Mutating an antibody Fv against a Microviridae nonstructural protein

Target sequence: MLMQVFSILDVKTGAFGSPFFAFNVSVAQRNVAAAVRDGESMLSKFPGDFQLFQIGSFDDGSGLLEPMVPPLAVCNVASLREVVHAS

Starting Fv: VH: QVQLVQSGSELKKPGASVRISCKASGYNIKDDSINWVRQAPGQGLEWMGWIFGAIDKPTYAQAFTGRFVFSLDTSVNTAYLQINSLEAGDTAVYYCARRTVENNKIKVYWGQGTLVTVSS VL: QSALTQPPSASGSPGQSVTISCTGTSSDIGNYNYVSWYQQHPGSAPKLIIYEVSKRASGVPDRFSGSKSGNTASLTVSGLQAEDEADYYCSSYDDSKGLVFGGGTKLTVL

In silico complex, binder last:
Amino acid sequence: MLMQVFSILDVKTGAFGSPFFAFNVSVAQRNVAAAVRDGESMLSKFPGDFQLFQIGSFDDGSGLLEPMVPPLAVCNVASLREVVHAS
Amino acid sequence: QVQLVQSGSELKKPGASVRISCKASGYNIKDDSINWVRQAPGQGLEWMGWIFGAIDKPTYAQAFTGRFVFSLDTSVNTAYLQINSLEAGDTAVYYCARRTVENNKIKVYWGQGTLVTVSS
Amino acid sequence: QSALTQPPSASGSPGQSVTISCTGTSSDIGNYNYVSWYQQHPGSAPKLIIYEVSKRASGVPDRFSGSKSGNTASLTVSGLQAEDEADYYCSSYDDSKGLVFGGGTKLTVL
């Protein structure tokens, strides 16, 4: 089975955080959105400073990691807050 | 709608420089990446590298380290490719491309291409 | 030169199926799944049609399919239509070179 690998880039440091797995991009986005809404973390406080990337995959049948080249920019973490409708 | 509009074709002599622009609309270039790809006449594609706007830090494919410079101007939502010390082998169509994901599917938006001809 | 080998041409009649091959090594297609296919009509930018070996890009009809076996990836176009006449390029991750492309296959619809 191919697991998708993600990381969050901190744009203030230029560094990618610890990788994590999700089934697909939508699940990764949902998990990050939950972390943004629930937290006292820097992710919750300054979501615009963070960018979600897909960085590769892991095949649990072969044990191979495959980097995504280049990493795929998925979304700015701030976009995962509730949508505010213009009125 | 997302669009990438590139500058017009260029005719240059060896040793000159050229700067290709790629103006984005429909999204903010600082929040995404731009890839550069070239295609020599009658040849396949070559990925040149990418730049992520929020940190303005380019990454070049190994064959394109040196004479090729990626940059951004977020105030005008535009990416740039500078090619210095042009050689005849740099004659190609140059594309900017944005690779993203929509509804769990990868989507690629391309500029229309910029022909650079290097001839003495 | 191209790191991945494609036939320079392929052809078929409307309604038929055509398969385009893309052959690499264990350093790319053999070990990896970031294999993509691009369609390019004359005078136009490339268009992504298949990624991750067999996934169709948004808006791509299901008559386009991809697979791989060993060191060879394949694009199959079934129910061939005139609009499918184009150049087709494969790409893959490579251990030492990163992202590499094939030389292209010109598909002609007779």
């Amino acid at each position: 089975m191919l697991m998708q690998v993600f990381s969050i880039l901190d744009v203030k440091t230029g560094a990618f955080g610890s990788p994590f797995f999700a089934f697909n991009v939508s699940v990764a986005q949902r998990n990050v959105a939950a972390a943004v809404r629930d937290g006292e973390s820097m992710l919750s406080k300054f979501p615009g400073d963070f960018q979600l990337f897909q960085i590769g995959s892991f095949d649990d049948g072969s044990g191979l990691l495959e980097p995504m080249v280049p990493p795929l920019a998925v979304c700015n973490v701030a976009s995962l807050r509730e949508v505010v409708h213009a009125s | 709608q997302v669009q990438l509009v590139q500058s017009g074709s260029e005719l240059k002599k060896p040793g000159a420089s050229v700067r290709i622009s790629c103006k984005a609309s429909g999204y903010n270039i600082k929040d995404d990446s731009i890839n550069w790809v070239r295609q020599a006449p009658g040849q396949g594609l070559e990925w040149m590298g990418w730049i992520f706007g929020a940190i303005d830090k380019p990454t070049y494919a190994q064959a394109f380290t040196g004479r090729f410079v990626f940059s951004l101007d977020t105030s005008v939502n535009t990416a740039y490719l500078q090619i210095n010390s042009l050689e005849a082998g740099d004659t190609a169509v140059y594309y900017c491309a944005r690779r993203t994901v929509e509804n769990n599917k990868i989507k690629v938006y391309w500029g229309q291409g910029t022909l650079v001809t290097v001839s003495s | 030169q191209s790191a991945l080998t494609q036939p320079p041409s392929a052809s078929g009649s409307p309604g038929q199926s055509v398969t385009i091959s893309c052959t690499g090594t264990s350093s790319d297609i053999g070990n990896y799944n970031y294999v993509s296919w691009y369609q390019q009509h004359p005078g136009s930018a490339p268009k992504l049609i298949i990624y991750e070996v067999s996934k169709r890009a948004s808006g791509v009809p299901d008559r386009f399919s991809g697979s791989k076996s060993g060191n060879t990836a394949s694009l199959t176009v079934s129910g061939l239509q005139a609009e499918d006449e184009a150049d087709y390029y494969c790409s893959s991750y490579d251990d030492s070179k990163g992202l590499v492309f094939g030389g292209g296959t010109k598909l002609t619809v007779l």

The site combines a hydrophobic stretch from P67 to V74, a patch around L9, F16 and F53, and polar residues including S57 and E66. Target residues carry no prefix, while H: and L: mark the antibody's heavy and light chains, each numbered sequentially. All structures and binding verdicts here come from computation, not experiment. Each step mutates the baseline, the best design so far.

1. What follows from F to E at position H:52 with N to R at L:33? H:F52 rests against L9, Q51 and F53, and the L:N33 backbone hydrogen-bonds to E66. Predicted affinity falls sharply, and no reliable pose emerges. A charge beside hydrophobic residues is a plausible cause, though either mutation could be responsible.

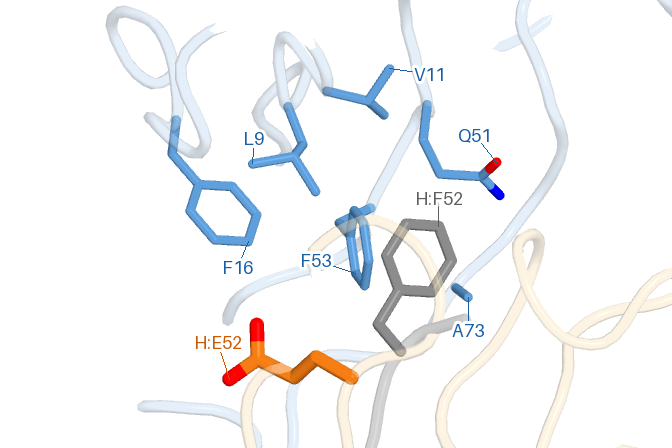
F to E at H:52, overlaid on the earlier pose near L9, Q51 and F53, with the old side chain gray, the new orange and target residues blue. The close-ups each come from a single predicted structure, whose polar contacts are dashed; only those that persist from model to model count as bonds in the text.

2. What does R to F at position H:99 do? The arginine hydrogen-bonds to the P70 backbone and touches P70 and L72. The variant scores far below the baseline and cannot be placed with confidence. Phenylalanine's inability to donate that bond probably matters.

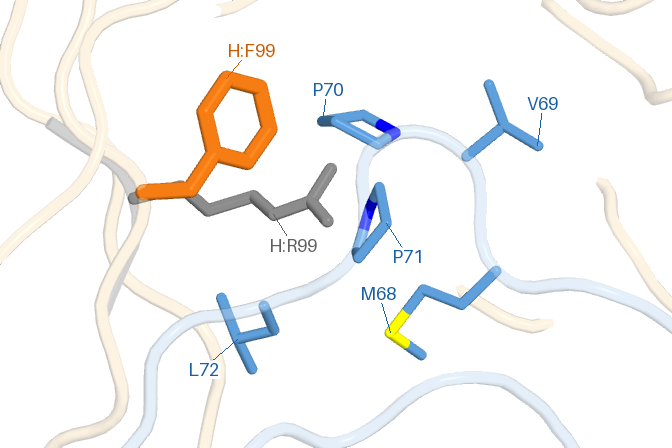
R to F at H:99, near P70 and L72.

3. How does N to S at position L:33 fare? The asparagine holds E66 through its backbone. The modelled interface improves, making this the new baseline. Serine keeps that hold and adds a side-chain hydrogen bond to E66, which may help, although contacts also shift elsewhere.

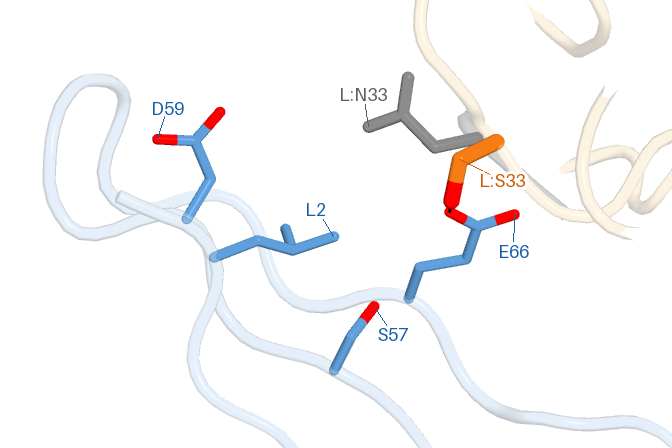
N to S at L:33, near S57 and E66.

4. What about S to N at position L:33 with Y to K at L:34? L:S33 bonds to E66, while L:Y34 lies against G56, E66, P67 and M68 and hydrogen-bonds to G56, S57 and E66. The pair is predicted to impair binding. Asparagine here bonds to E66 just as serine does, but lysine reaches only S57 and E66, suggesting that the ring's broad coverage is missed.

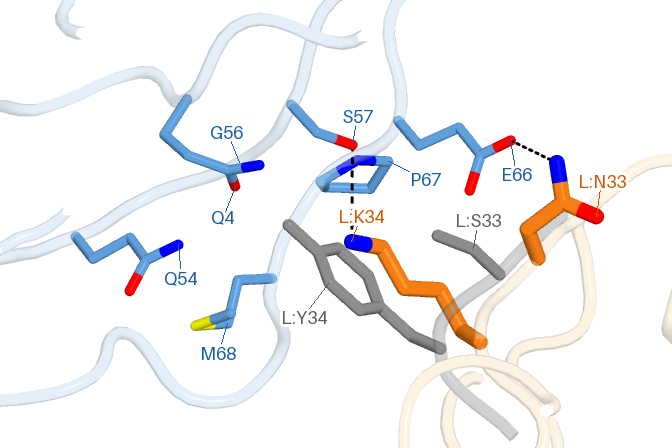
Y to K at L:34 and S to N at L:33, near S57, E66 and M68.

5. Does K to Y at position H:57 matter? The lysine has no lasting contact with the target. The predicted effect is strongly negative, with no dependable pose. The contacts offer no explanation.

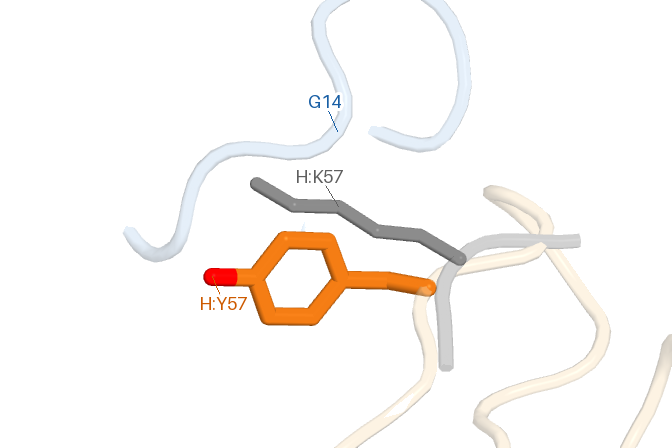
K to Y at H:57, overlaid on the earlier pose near G14.

6. What comes of R to E at position H:99 with S to V at L:33? H:R99 bonds to the P70 backbone and touches L72, and L:S33 bonds to E66. The modelled interface deteriorates badly. Glutamate still touches L72 but loses the P70 bond, while valine meets L2 and holds E66 by backbone alone. Either lost bond could contribute.

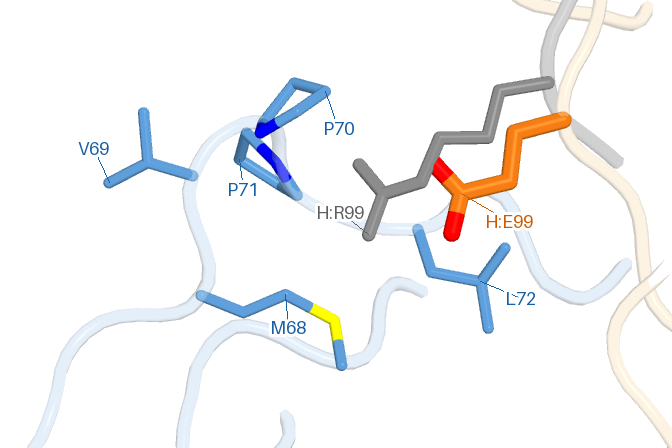
R to E at H:99, near P70 and L72.

7. And Y to N at position L:34 with E to W at L:52? The tyrosine spans G56, S57 and E66 to M68, whereas the glutamate makes no consistent contact. This variant scores below the baseline. Asparagine only grazes the target, and tryptophan's new contacts with E66 and M68 apparently fail to compensate.

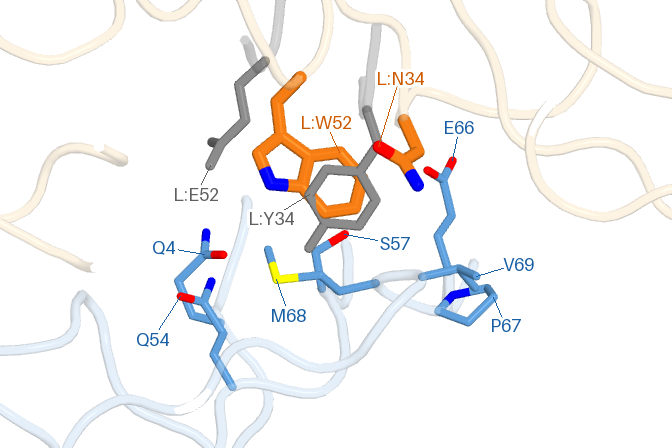
Y to N at L:34 and E to W at L:52, near S57, E66 and M68.

8. What happens with F to E at position H:52 and Y to M at L:32? H:F52 sits against L9, Q51 and F53, and L:Y32 against L64 and E66. Predicted affinity falls steeply, leaving no trustworthy pose. Glutamate at H:52 is shared with step 1, which casts suspicion on it without isolating it.

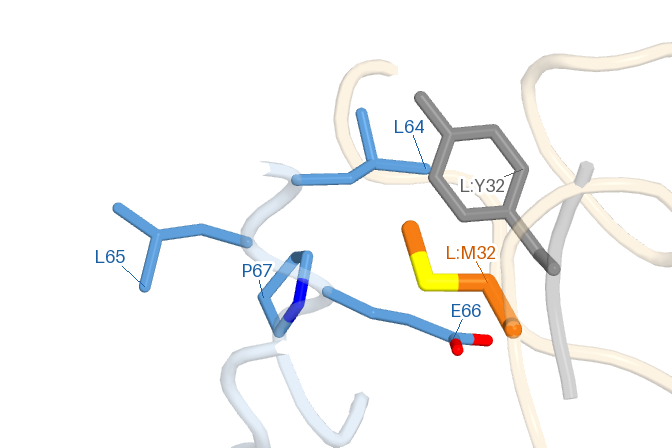
Y to M at L:32, overlaid on the earlier pose near L64 and E66.

9. Where does I to Q at position H:106 lead? The isoleucine leans on L72. The mutation is predicted to impair binding. Glutamine hardly reaches L72, and contacts around H:W50 and H:F52 rearrange. A polar amide is probably a poorer partner for leucine.

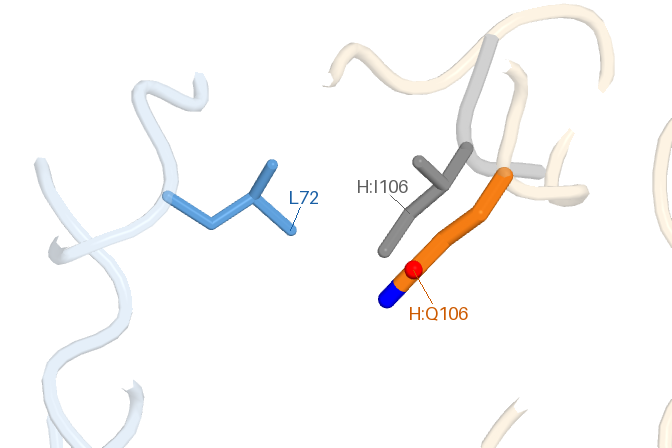
I to Q at H:106, beside L72.

10. What about D to A at position H:31 with S to I at H:33? H:D31 only brushes Q51, and H:S33 has no stable contact. Predicted affinity rises, and both mutations join the baseline. Alanine settles against Q51 and isoleucine against F53, P70 and P71, while H:W47 loses V69 and P70. Added hydrophobic contact is a likely reason, though the credit cannot be divided.

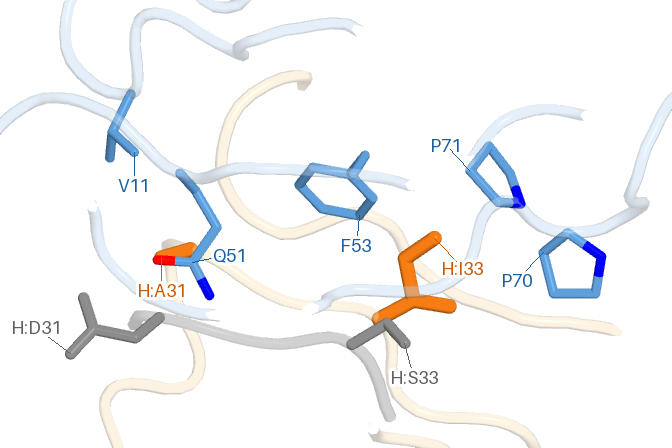
D to A at H:31 and S to I at H:33, near Q51, F53 and P71, with the old binder overlaid on the new pose.

11. How does R to W at position H:99 fare with N to M at H:104? H:R99 bonds to the P70 backbone and touches L72, while H:N104 skims V25 and S26. The pair scores far below the baseline. Methionine contacts S26, but tryptophan only grazes L72 and A73. As in steps 2 and 6, losing the P70 bond is a plausible cause.

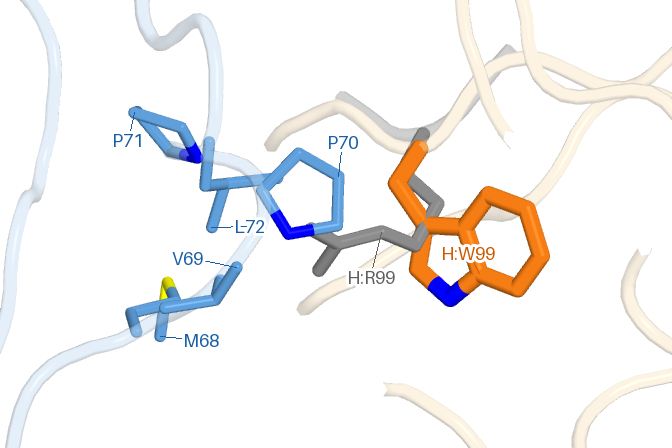
R to W at H:99, near P70 and L72.

12. What does D to G at position H:32 do? The aspartate lightly touches Q51, F53 and A73. The predicted effect is negative. Glycine gains a backbone hydrogen bond to Q51, but H:K30, H:A31 and H:I33 lose packing against V11, Q51 and P70 respectively. Its flexibility may unsettle the loop.

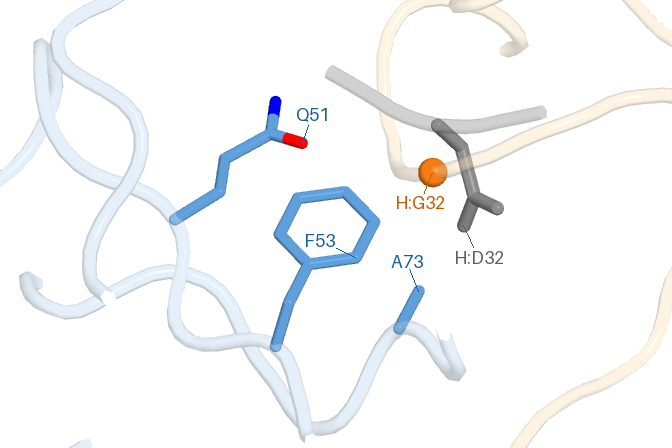
D to G at H:32, near Q51, F53 and A73.

13. What follows from F to L at position H:52 with Y to R at L:32? H:F52 now meets L9, F16 and F53, and L:Y32 meets E66 and P67. The pair is predicted to improve binding and is carried forward. Leucine retains only F16, and arginine scarcely touches E66, so the contacts do not explain the gain. Leucine does keep H:52 hydrophobic, and arginine might feel E66's opposite charge.

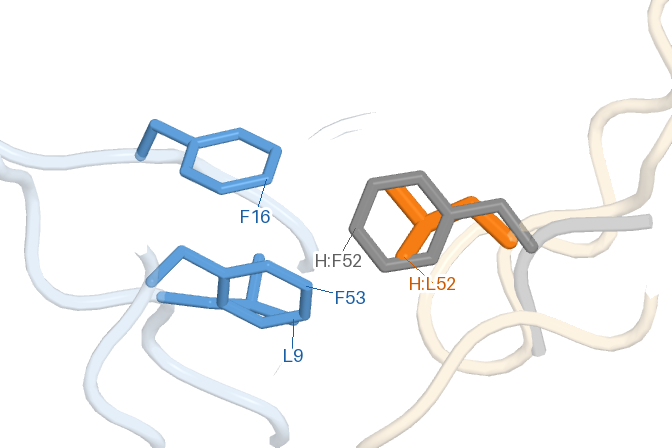
F to L at H:52, near L9, F16 and F53.

14. How does Y to W at position L:34 compare? The tyrosine covers G56 and E66 to M68 and hydrogen-bonds to S57. Predicted affinity is essentially unchanged, so tyrosine stays. Tryptophan covers the same surface without the hydrogen bonds, suggesting that a broad ring matters more than the hydroxyl.

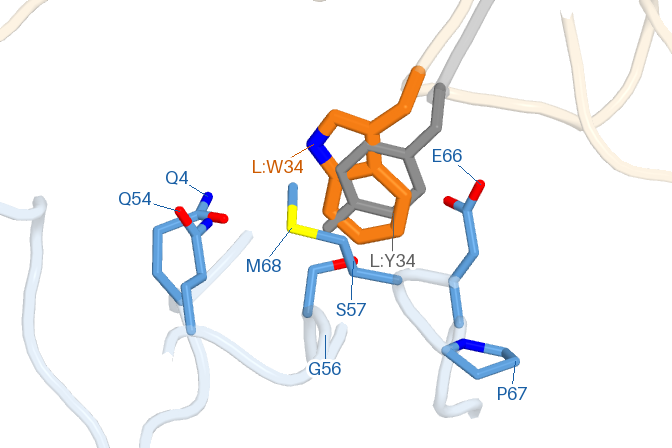
Y to W at L:34, near G56, S57 and M68.

15. What comes of W to M at position H:50 with I to D at H:55? H:W50 lies against P70 and P71, and H:I55 against G14. The modelled interface deteriorates. Methionine still reaches both prolines, while aspartate all but loses G14. Either the missing ring or the added charge could be the cost.

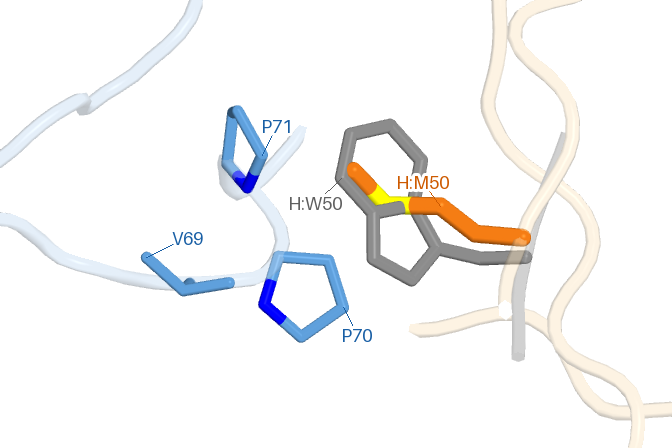
W to M at H:50, near P70 and P71.

The best design is the baseline from step 13, which combines H:A31, H:I33, H:L52, L:R32 and L:S33. It scores far above the starting Fv, with a confidently modelled interface.

Final Fv: VH: QVQLVQSGSELKKPGASVRISCKASGYNIKADIINWVRQAPGQGLEWMGWILGAIDKPTYAQAFTGRFVFSLDTSVNTAYLQINSLEAGDTAVYYCARRTVENNKIKVYWGQGTLVTVSS VL: QSALTQPPSASGSPGQSVTISCTGTSSDIGNRSYVSWYQQHPGSAPKLIIYEVSKRASGVPDRFSGSKSGNTASLTVSGLQAEDEADYYCSSYDDSKGLVFGGGTKLTVL

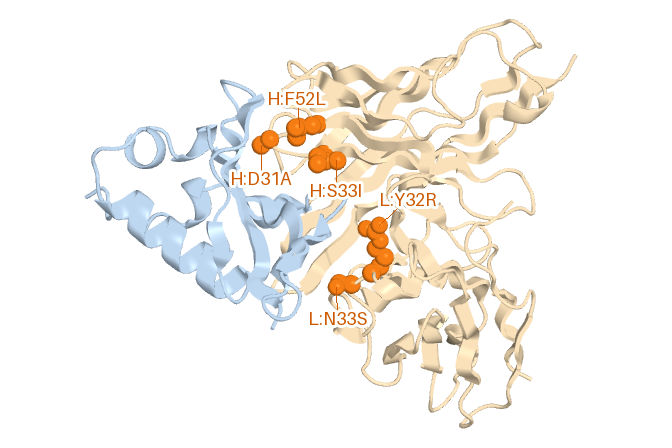
The final complex, with the target pale blue, the binder pale orange and side chains that differ from the start as orange spheres.

What does this target want from a binder? The predictions favor hydrophobic side chains over its nonpolar surface: H:I33 and H:W50 at P70 and P71, H:L52 at F16, and H:I106 at L72. They also favor arginine at H:99 for the P70 backbone, serine at L:33 for E66, and a large aromatic at L:34 across G56, S57 and E66 to M68. They argue against replacing H:R99, and against tyrosine at H:57, glycine at H:32 and glutamine at H:106. Acidic residues at H:52 or H:55 and lysine or asparagine at L:34 also look unfavorable, though these are tested only alongside other mutations.